Side-chain changes in a nanobody against a DUF2249 protein

The starting design is a nanobody that sits against a largely helical face of a DUF2249 domain-containing protein from Chromatiales. All structures and outcomes described here are computed, and none has been measured.

Target sequence: MEIRLDVRDLPPPEPMQQVLDRLPELAPGDLLRMLHRRDPYPLYPILKDMGFAHTVRHRLEVPFEILIWRADGPVPDAVRNEQPGAGS

Starting nanobody: QVQLVESGGGVVQPGRSLRLSCAASGFTFRVIAQGWYRQAPGKQRELVASILSKGGLTNYADSVKGRFTISRDNSKNTMYLQMNSLKPEDTAVYYCAKYVLVGDDLEEYWGQGTQVTVSS

In silico complex, binder last:
């Protein structure tokens, strides 16, 4: 299952609060896809410590796409099948 | 001004229990996550246990699962680590940390550490 979270137009601290609010909803194998206007690099140590993995992608119309999933579960297909780089 | 103080460390025999406390003062808000970390001599600091403020999601290092329990009492602004079935491998300085939202940024606050020694 994929949860899509678009926070590109939200003012601080809403982007951080919303992603953190959704983390408990992820089951092993689920994907959270966050669309952000800035690199939320302060989030990444928290994800690791809370048992989540992530990867960041960049697309022409979505500067930062952050994929988040349970580290204790299988890697979601979207993470395995999509290549880092510019979107098309 | 923000201050974290750990307590409850000590010297115990293997198989015994300890309960660590992390008291916070000067925190005004928005602790979004908090946790316990430890550093043994000659090793890197490692996560022991963590808890999200919303939803209460917890995570534990594999080496402590089933033996340690993180908890908090928001009315006392205190976080705890119950450590059961202690092993010599648990010997380390234990630190508490809290993560606070400031605008778009997360700020980290750390305590000074409390020593736990498990030996015969």
């Amino acid at each position: 299952m994929e949860i899509r979270l678009d926070v590109r137009d939200l003012p601080p601290p809403e982007p951080m609060q919303q992603v953190l609010d959704r983390l408990p909803e992820l089951a092993p194998g689920d994907l959270l896809r966050m669309l952000h206007r800035r690199d939320p690099y302060p989030l990444y140590p928290i994800l690791k410590d809370m048992g989540f993995a992530h990867t960041v992608r960049h697309r022409l119309e979505v500067p930062f796409e952050i994929l988040i999933w349970r580290a204790d579960g299988p890697v979601p297909d979207a993470v395995r099948n999509e290549q880092p780089g510019a979107g098309s | 001004q923000v201050q974290l103080v750990e307590s409850g460390g000590g010297v115990v025999q293997p198989g015994r229990s300890l309960r660590l406390s992390c008291a916070a003062s000067g925190f005004t808000f928005r602790v979004i996550a908090q946790g316990w970390y430890r550093q043994a001599p000659g090793k890197q600091r490692e996560l022991v246990a963590s808890i999200l403020s919303k939803g209460g999601l917890t995570n534990y290092a594999d080496s402590v699962k089933g033996r340690f329990t993180i908890s908090r009492d928001n009315s006392k602004n205190t976080m705890y680590l119950q450590m059961n079935s202690l092993k010599p491998e648990d010997t380390a300085v234990y630190y508490c940390a809290k993560y606070v939202l400031v605008g778009d940024d997360l700020e980290e606050y750390w305590g000074q550490g409390t020593q736990v020694t498990v030996s015969s």

Residues are numbered sequentially along each chain, without an antibody numbering scheme. The nanobody gathers around the target's Asp49 and Met50. Framework residues Tyr37 and Leu47 lie against Asp49, with Tyr37 hydrogen-bonding to it, while Ser50 and Asn59 of CDR2 bond to its backbone and touch Met50.

Nearby, the binder's Ile32, Leu52 and Leu57 cover a nonpolar patch that includes the target's Leu20, Pro24 and Phe52. CDR3 stretches across target residues Pro12, Pro13, Met16, Pro42 and Ile46. Salt bridges join binder Lys54 to target Asp21 and binder Asp104 to target Arg38. Each candidate is made from and compared with the current lead, initially this design, and every change is in the binder.

The first candidate, Arg30→Gln/Asn59→Ile, ranks far worse. Arg30 in CDR1 only grazes the target's Gln17, whereas Asn59 makes a hydrogen bond to the Asp49 backbone that an isoleucine side chain cannot supply. Losing that bond is a plausible cause, but the candidate has no reliable modelled position and the two changes cannot be separated.

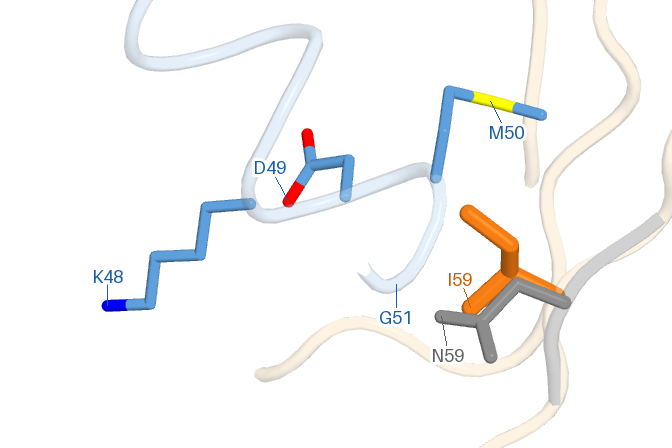
Asn59→Ile is laid onto the earlier pose near target Asp49 and Met50, with the old side chain gray, the new one orange and target residues blue. Only one of the repeated predictions is pictured each time, with dashes for its possible hydrogen bonds; the text follows the consensus of the predictions, so the two can differ.

Ser50→Tyr/Gly103→Phe also ranks far worse, and its placement is uncertain. In the current lead, Ser50 bonds to the target's Asp49 backbone, and Gly103 in CDR3 brushes Pro12 and Pro13. Both changes put an aromatic ring in place of a very small residue, so crowding at either site could be responsible.

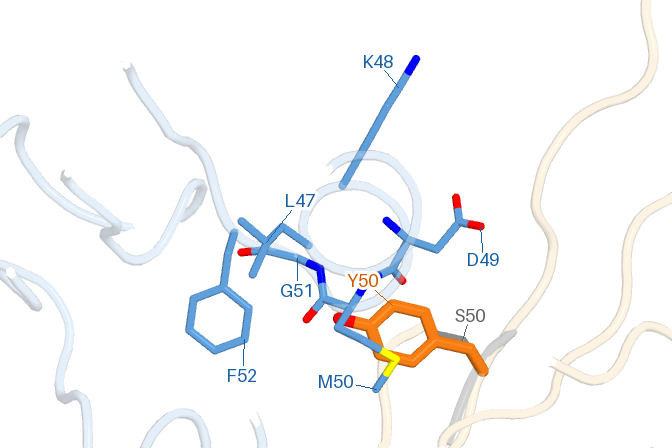
Ser50→Tyr is overlaid on the earlier pose beside target Lys48, Asp49 and Met50.

With Ile32→Leu/Leu106→Ile, the design ranks better and becomes the current lead. Residue 32 in CDR1 stays against the target's Leu20, and residue 106 in CDR3 keeps Met16 and Pro42 while leaving Ile46. Elsewhere, binder Leu57 gains target Met50 and binder Leu101 loses Met16. Both swaps move a branch point without altering size or nonpolar character, which suggests a better fit of shapes, though neither can take the credit alone.

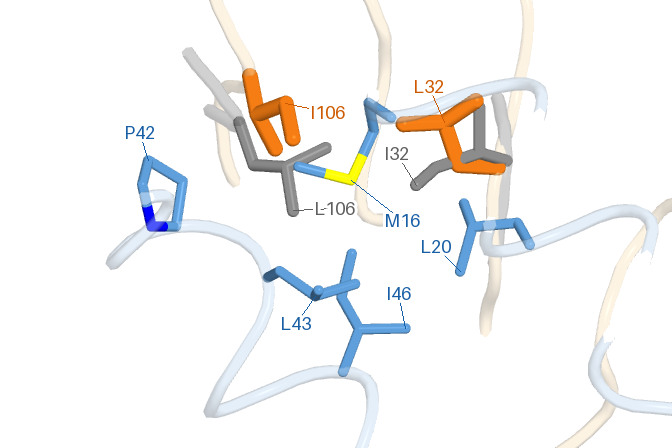
Ile32→Leu and Leu106→Ile appear with target Met16, Leu20, Pro42 and Ile46.

Ser50→Asp/Tyr99→Thr ranks far worse and yields no trustworthy arrangement. In the current lead, Tyr99 of CDR3 rests on the target's Pro45 and Ile46 and hydrogen-bonds to Asp49, a span that threonine is probably too short to cover. Aspartate at 50 would also replace a hydrogen-bond donor with a negative charge close to the acidic Asp49.

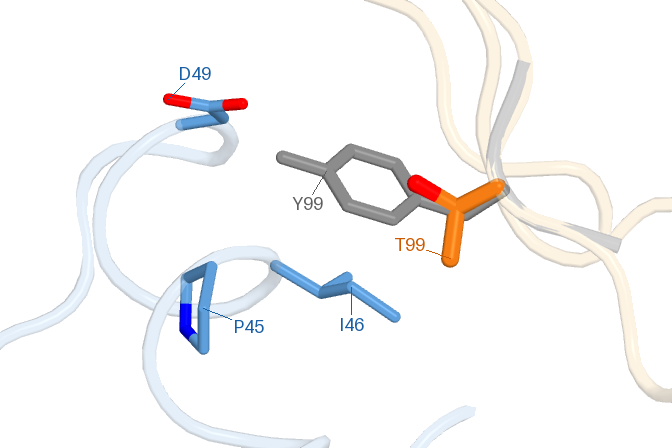
Tyr99→Thr is superimposed on the earlier pose with target Pro45, Ile46 and Asp49.

The pair Leu57→Phe/Leu101→Lys ranks far worse. Before the change, Leu57 in CDR2 meets the target's Met50 and Phe52, and Leu101 in CDR3 meets Pro13 and Gln17. A rigid ring may not fit the first site, or a charge may be costly to bury at the second. Without a dependable model of this complex, both ideas remain conjecture.

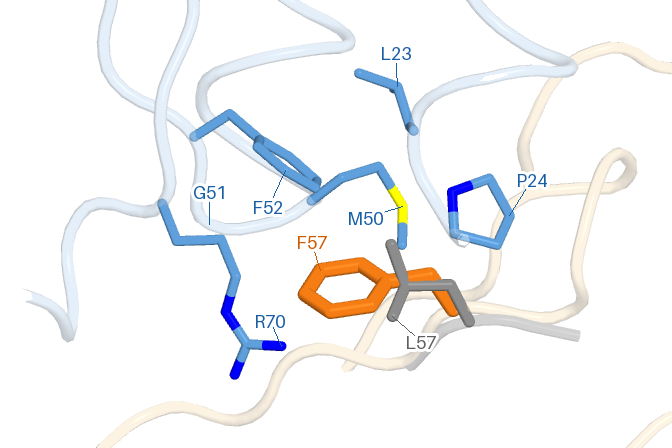
Leu57→Phe is set on the earlier pose among target Leu23, Pro24, Met50 and Phe52.

Leu32→Val/Val100→Phe ranks about the same and is not kept. The smaller valine still reaches the target's Leu20, and binder Leu101 regains Met16. Residue 100 in CDR3 has no lasting contact with the target in either form, which may be why a large ring is tolerated there.

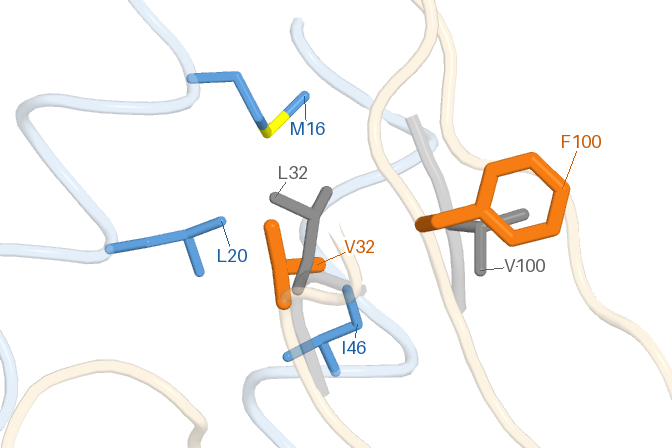
Leu32→Val and Val100→Phe are shown with target Met16, Leu20 and Ile46.

The candidate carrying Gly55→Ala/Tyr99→Met ranks far worse. Alanine in CDR2 turns a glancing touch on the target's Pro24 into a fuller contact. Methionine keeps Ile46 but gives up Pro45 and the hydrogen bond to Asp49. Those losses seem the likelier cause, although replacing a loop glycine can also strain the backbone.

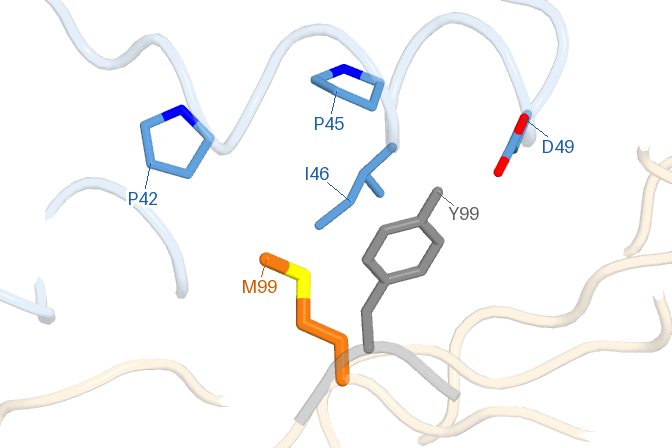
Tyr99→Met is drawn beside target Pro45, Ile46 and Asp49.

Lys54→Arg/Gly56→Asp ranks better, and both CDR2 changes are carried forward. In the preceding lead, Lys54 merely rests against the target's Asp21, whereas arginine forms a salt bridge with it and lies against Gln17. Asp56, like the glycine before it, makes no steady contact. Binder Leu32 also picks up Ile46, while Leu52 loses Leu23. The salt bridge could help, but so could an effect of Asp56 on the loop's shape.

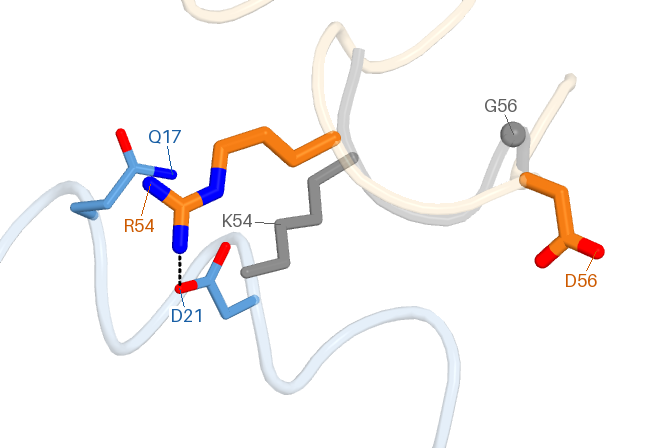
Lys54→Arg and Gly56→Asp appear with target Gln17 and Asp21.

On its own, Tyr99→Arg leaves the ranking about level, so tyrosine stays. Arginine lies along the target's Pro45 and Ile46 and replaces the hydrogen bond to Asp49 with a salt bridge. Set beside the threonine and methionine candidates, this suggests that the position needs a long side chain with a polar tip, aromatic or otherwise.

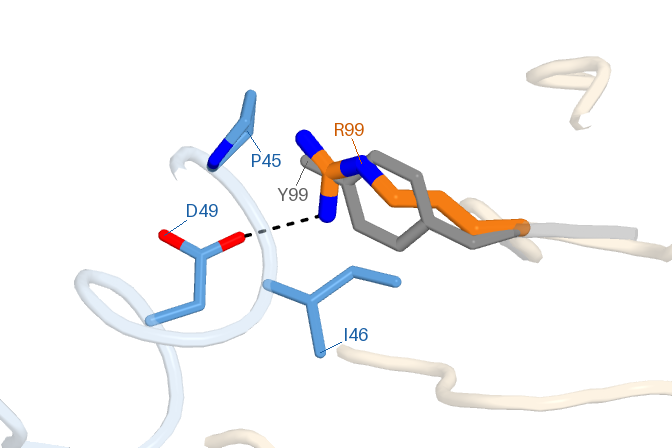
Tyr99→Arg is shown against target Pro45, Ile46 and Asp49.

Leu32→Val alone ranks about even with the current lead, which keeps its leucine. Valine holds on to the target's Leu20 but loses Ile46. Around it, binder Ser50, Leu57 and Leu101 gain contact with Met50, Pro24 and Met16 respectively, and Tyr99 slips off Pro45. The interface appears able to settle around a slightly smaller nonpolar residue.

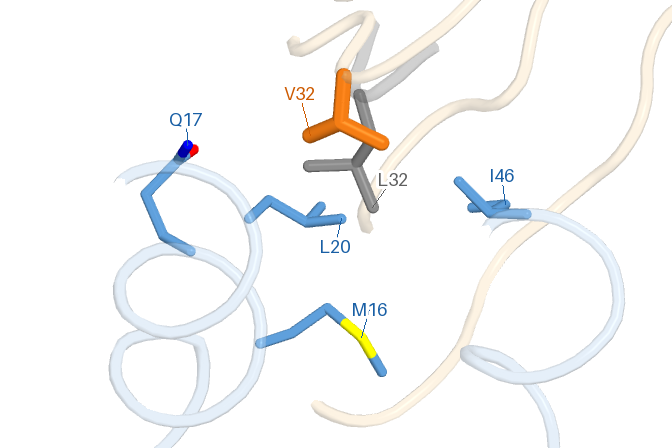
Leu32→Val is pictured with target Met16, Gln17, Leu20 and Ile46.

Glu108→Leu ranks better and joins the current lead. Neither side chain at this CDR3 position makes a steady contact with the target, and the only new contact is between binder Ser50 and target Met50. The contacts do not readily explain the gain. An indirect effect on the loop or on overall charge is possible.

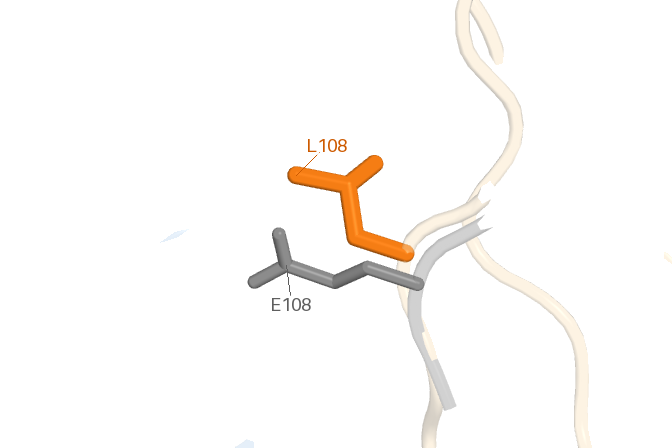
Glu108→Leu is shown with no target residue close enough to draw.

Next, Leu52→Phe/Asn59→Gly ranks far worse, with no convincing placement on the target. Leu52 of CDR2 sits among the target's Leu20, Pro24 and Met50, where phenylalanine may be too bulky. Glycine at 59 removes the side chain that bonds to the Asp49 backbone. This echoes the isoleucine candidate, but again a second change clouds the cause.

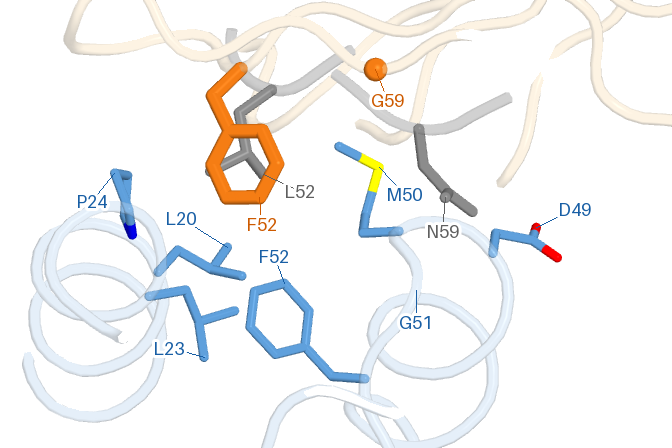
Leu52→Phe and Asn59→Gly are drawn with target Leu20, Pro24, Asp49 and Met50.

Arg54→Lys/Asp104→Tyr makes little difference to the ranking and is set aside. Lysine gives up the target's Gln17 but here keeps the salt bridge to Asp21. In CDR3, tyrosine leans on Pro12 just as aspartate does, and binder Asp56 gains a contact with Pro24. Unless the two changes offset each other, either positive residue seems to serve at 54.

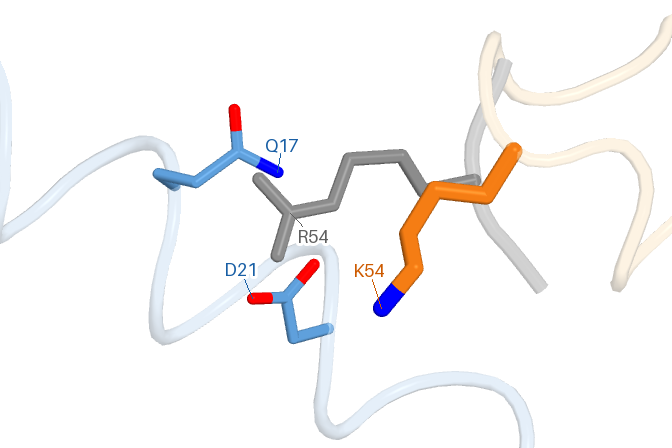
Arg54→Lys appears beside target Gln17 and Asp21.

With Arg54→Asp/Asn59→Gly, the candidate ranks far worse and cannot be positioned with confidence. Aspartate would face the target's Asp21 with a like charge, turning attraction into repulsion, while glycine again forfeits the bond to the Asp49 backbone. Either could account for the drop.

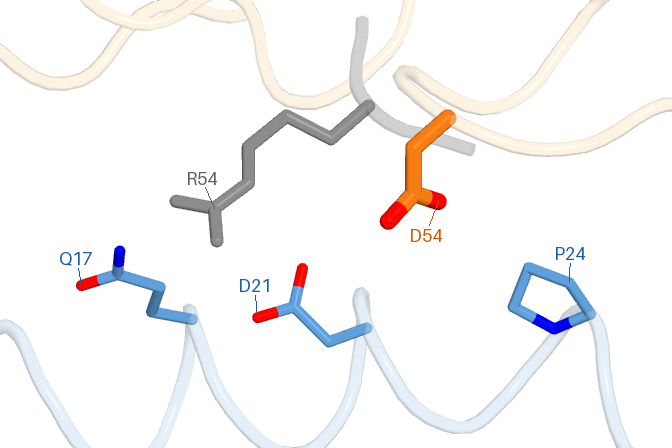
Arg54→Asp is shown with target Gln17, Asp21 and Pro24.

Ser50→Tyr as a single change ranks far worse. The ring lies against the target's Asp49 and Met50, but serine's hydrogen bond to the backbone is gone. This change is therefore damaging by itself, probably because tyrosine carries its hydroxyl too far out to make so close a bond.

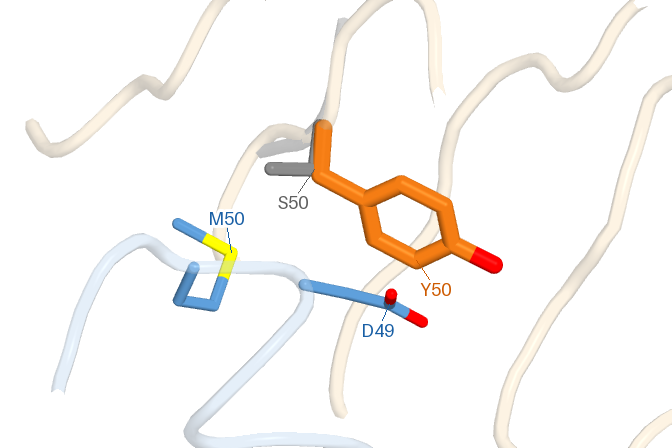
Ser50→Tyr is drawn against target Asp49 and Met50.

Leu32→Ser ranks far worse. Leucine rests on the target's Leu20, whereas serine only skims Leu20 and Ile46, and a renewed contact between binder Leu101 and Met16 does not compensate. Since valine is tolerated here, serine is probably too small and too polar to cover this hydrophobic surface.

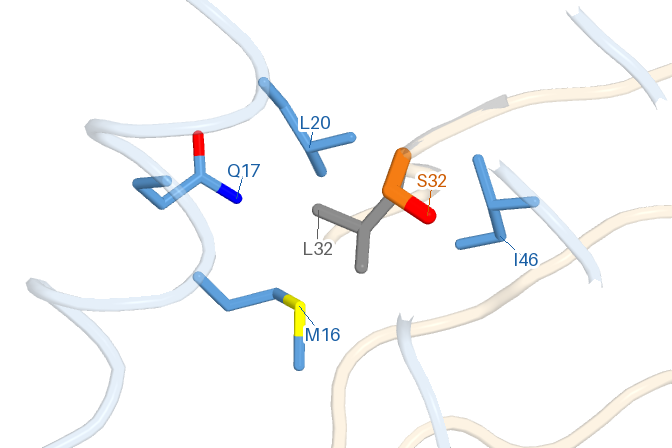
Leu32→Ser is pictured among target Met16, Gln17, Leu20 and Ile46.

The best design of the series carries Ile32→Leu/Lys54→Arg/Gly56→Asp/Leu106→Ile/Glu108→Leu. It ranks far better than the start, and its interface is predicted with confidence.

Final nanobody: QVQLVESGGGVVQPGRSLRLSCAASGFTFRVLAQGWYRQAPGKQRELVASILSRGDLTNYADSVKGRFTISRDNSKNTMYLQMNSLKPEDTAVYYCAKYVLVGDDIELYWGQGTQVTVSS

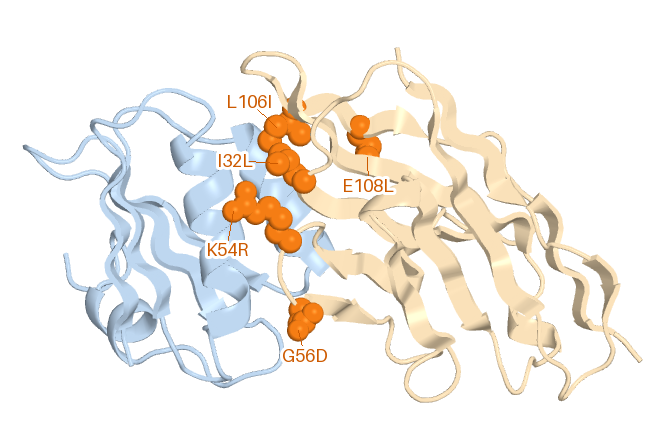
The whole final complex has the target in pale blue and the binder in pale orange, with side chains that differ from the start as orange spheres.

The predictions favor a binder that surrounds the target's Asp49 with polar partners. Binder Tyr37 bonds to it, a small Ser50 and Asn59 reach its backbone, and tyrosine or arginine at 99 engages it while covering Pro45 and Ile46. They also favor aliphatic side chains over the neighboring nonpolar surface: leucine or valine at 32 on the target's Leu20, leucines at 52 and 57 around Met50, and isoleucine at 106 on Met16, Pro42 and Ile46. A positive residue at 54 suits the target's Asp21, and leucine is preferred to glutamate at 108 despite having no steady contact.

The clearest things to avoid are a bulky ring at 50 and a small polar residue at 32, since each ranks far worse alone. Paired changes argue, less certainly, against removing Asn59, placing an acid at 50 or 54, using threonine or methionine at 99, enlarging 52 or 57 to phenylalanine, or putting lysine at 101.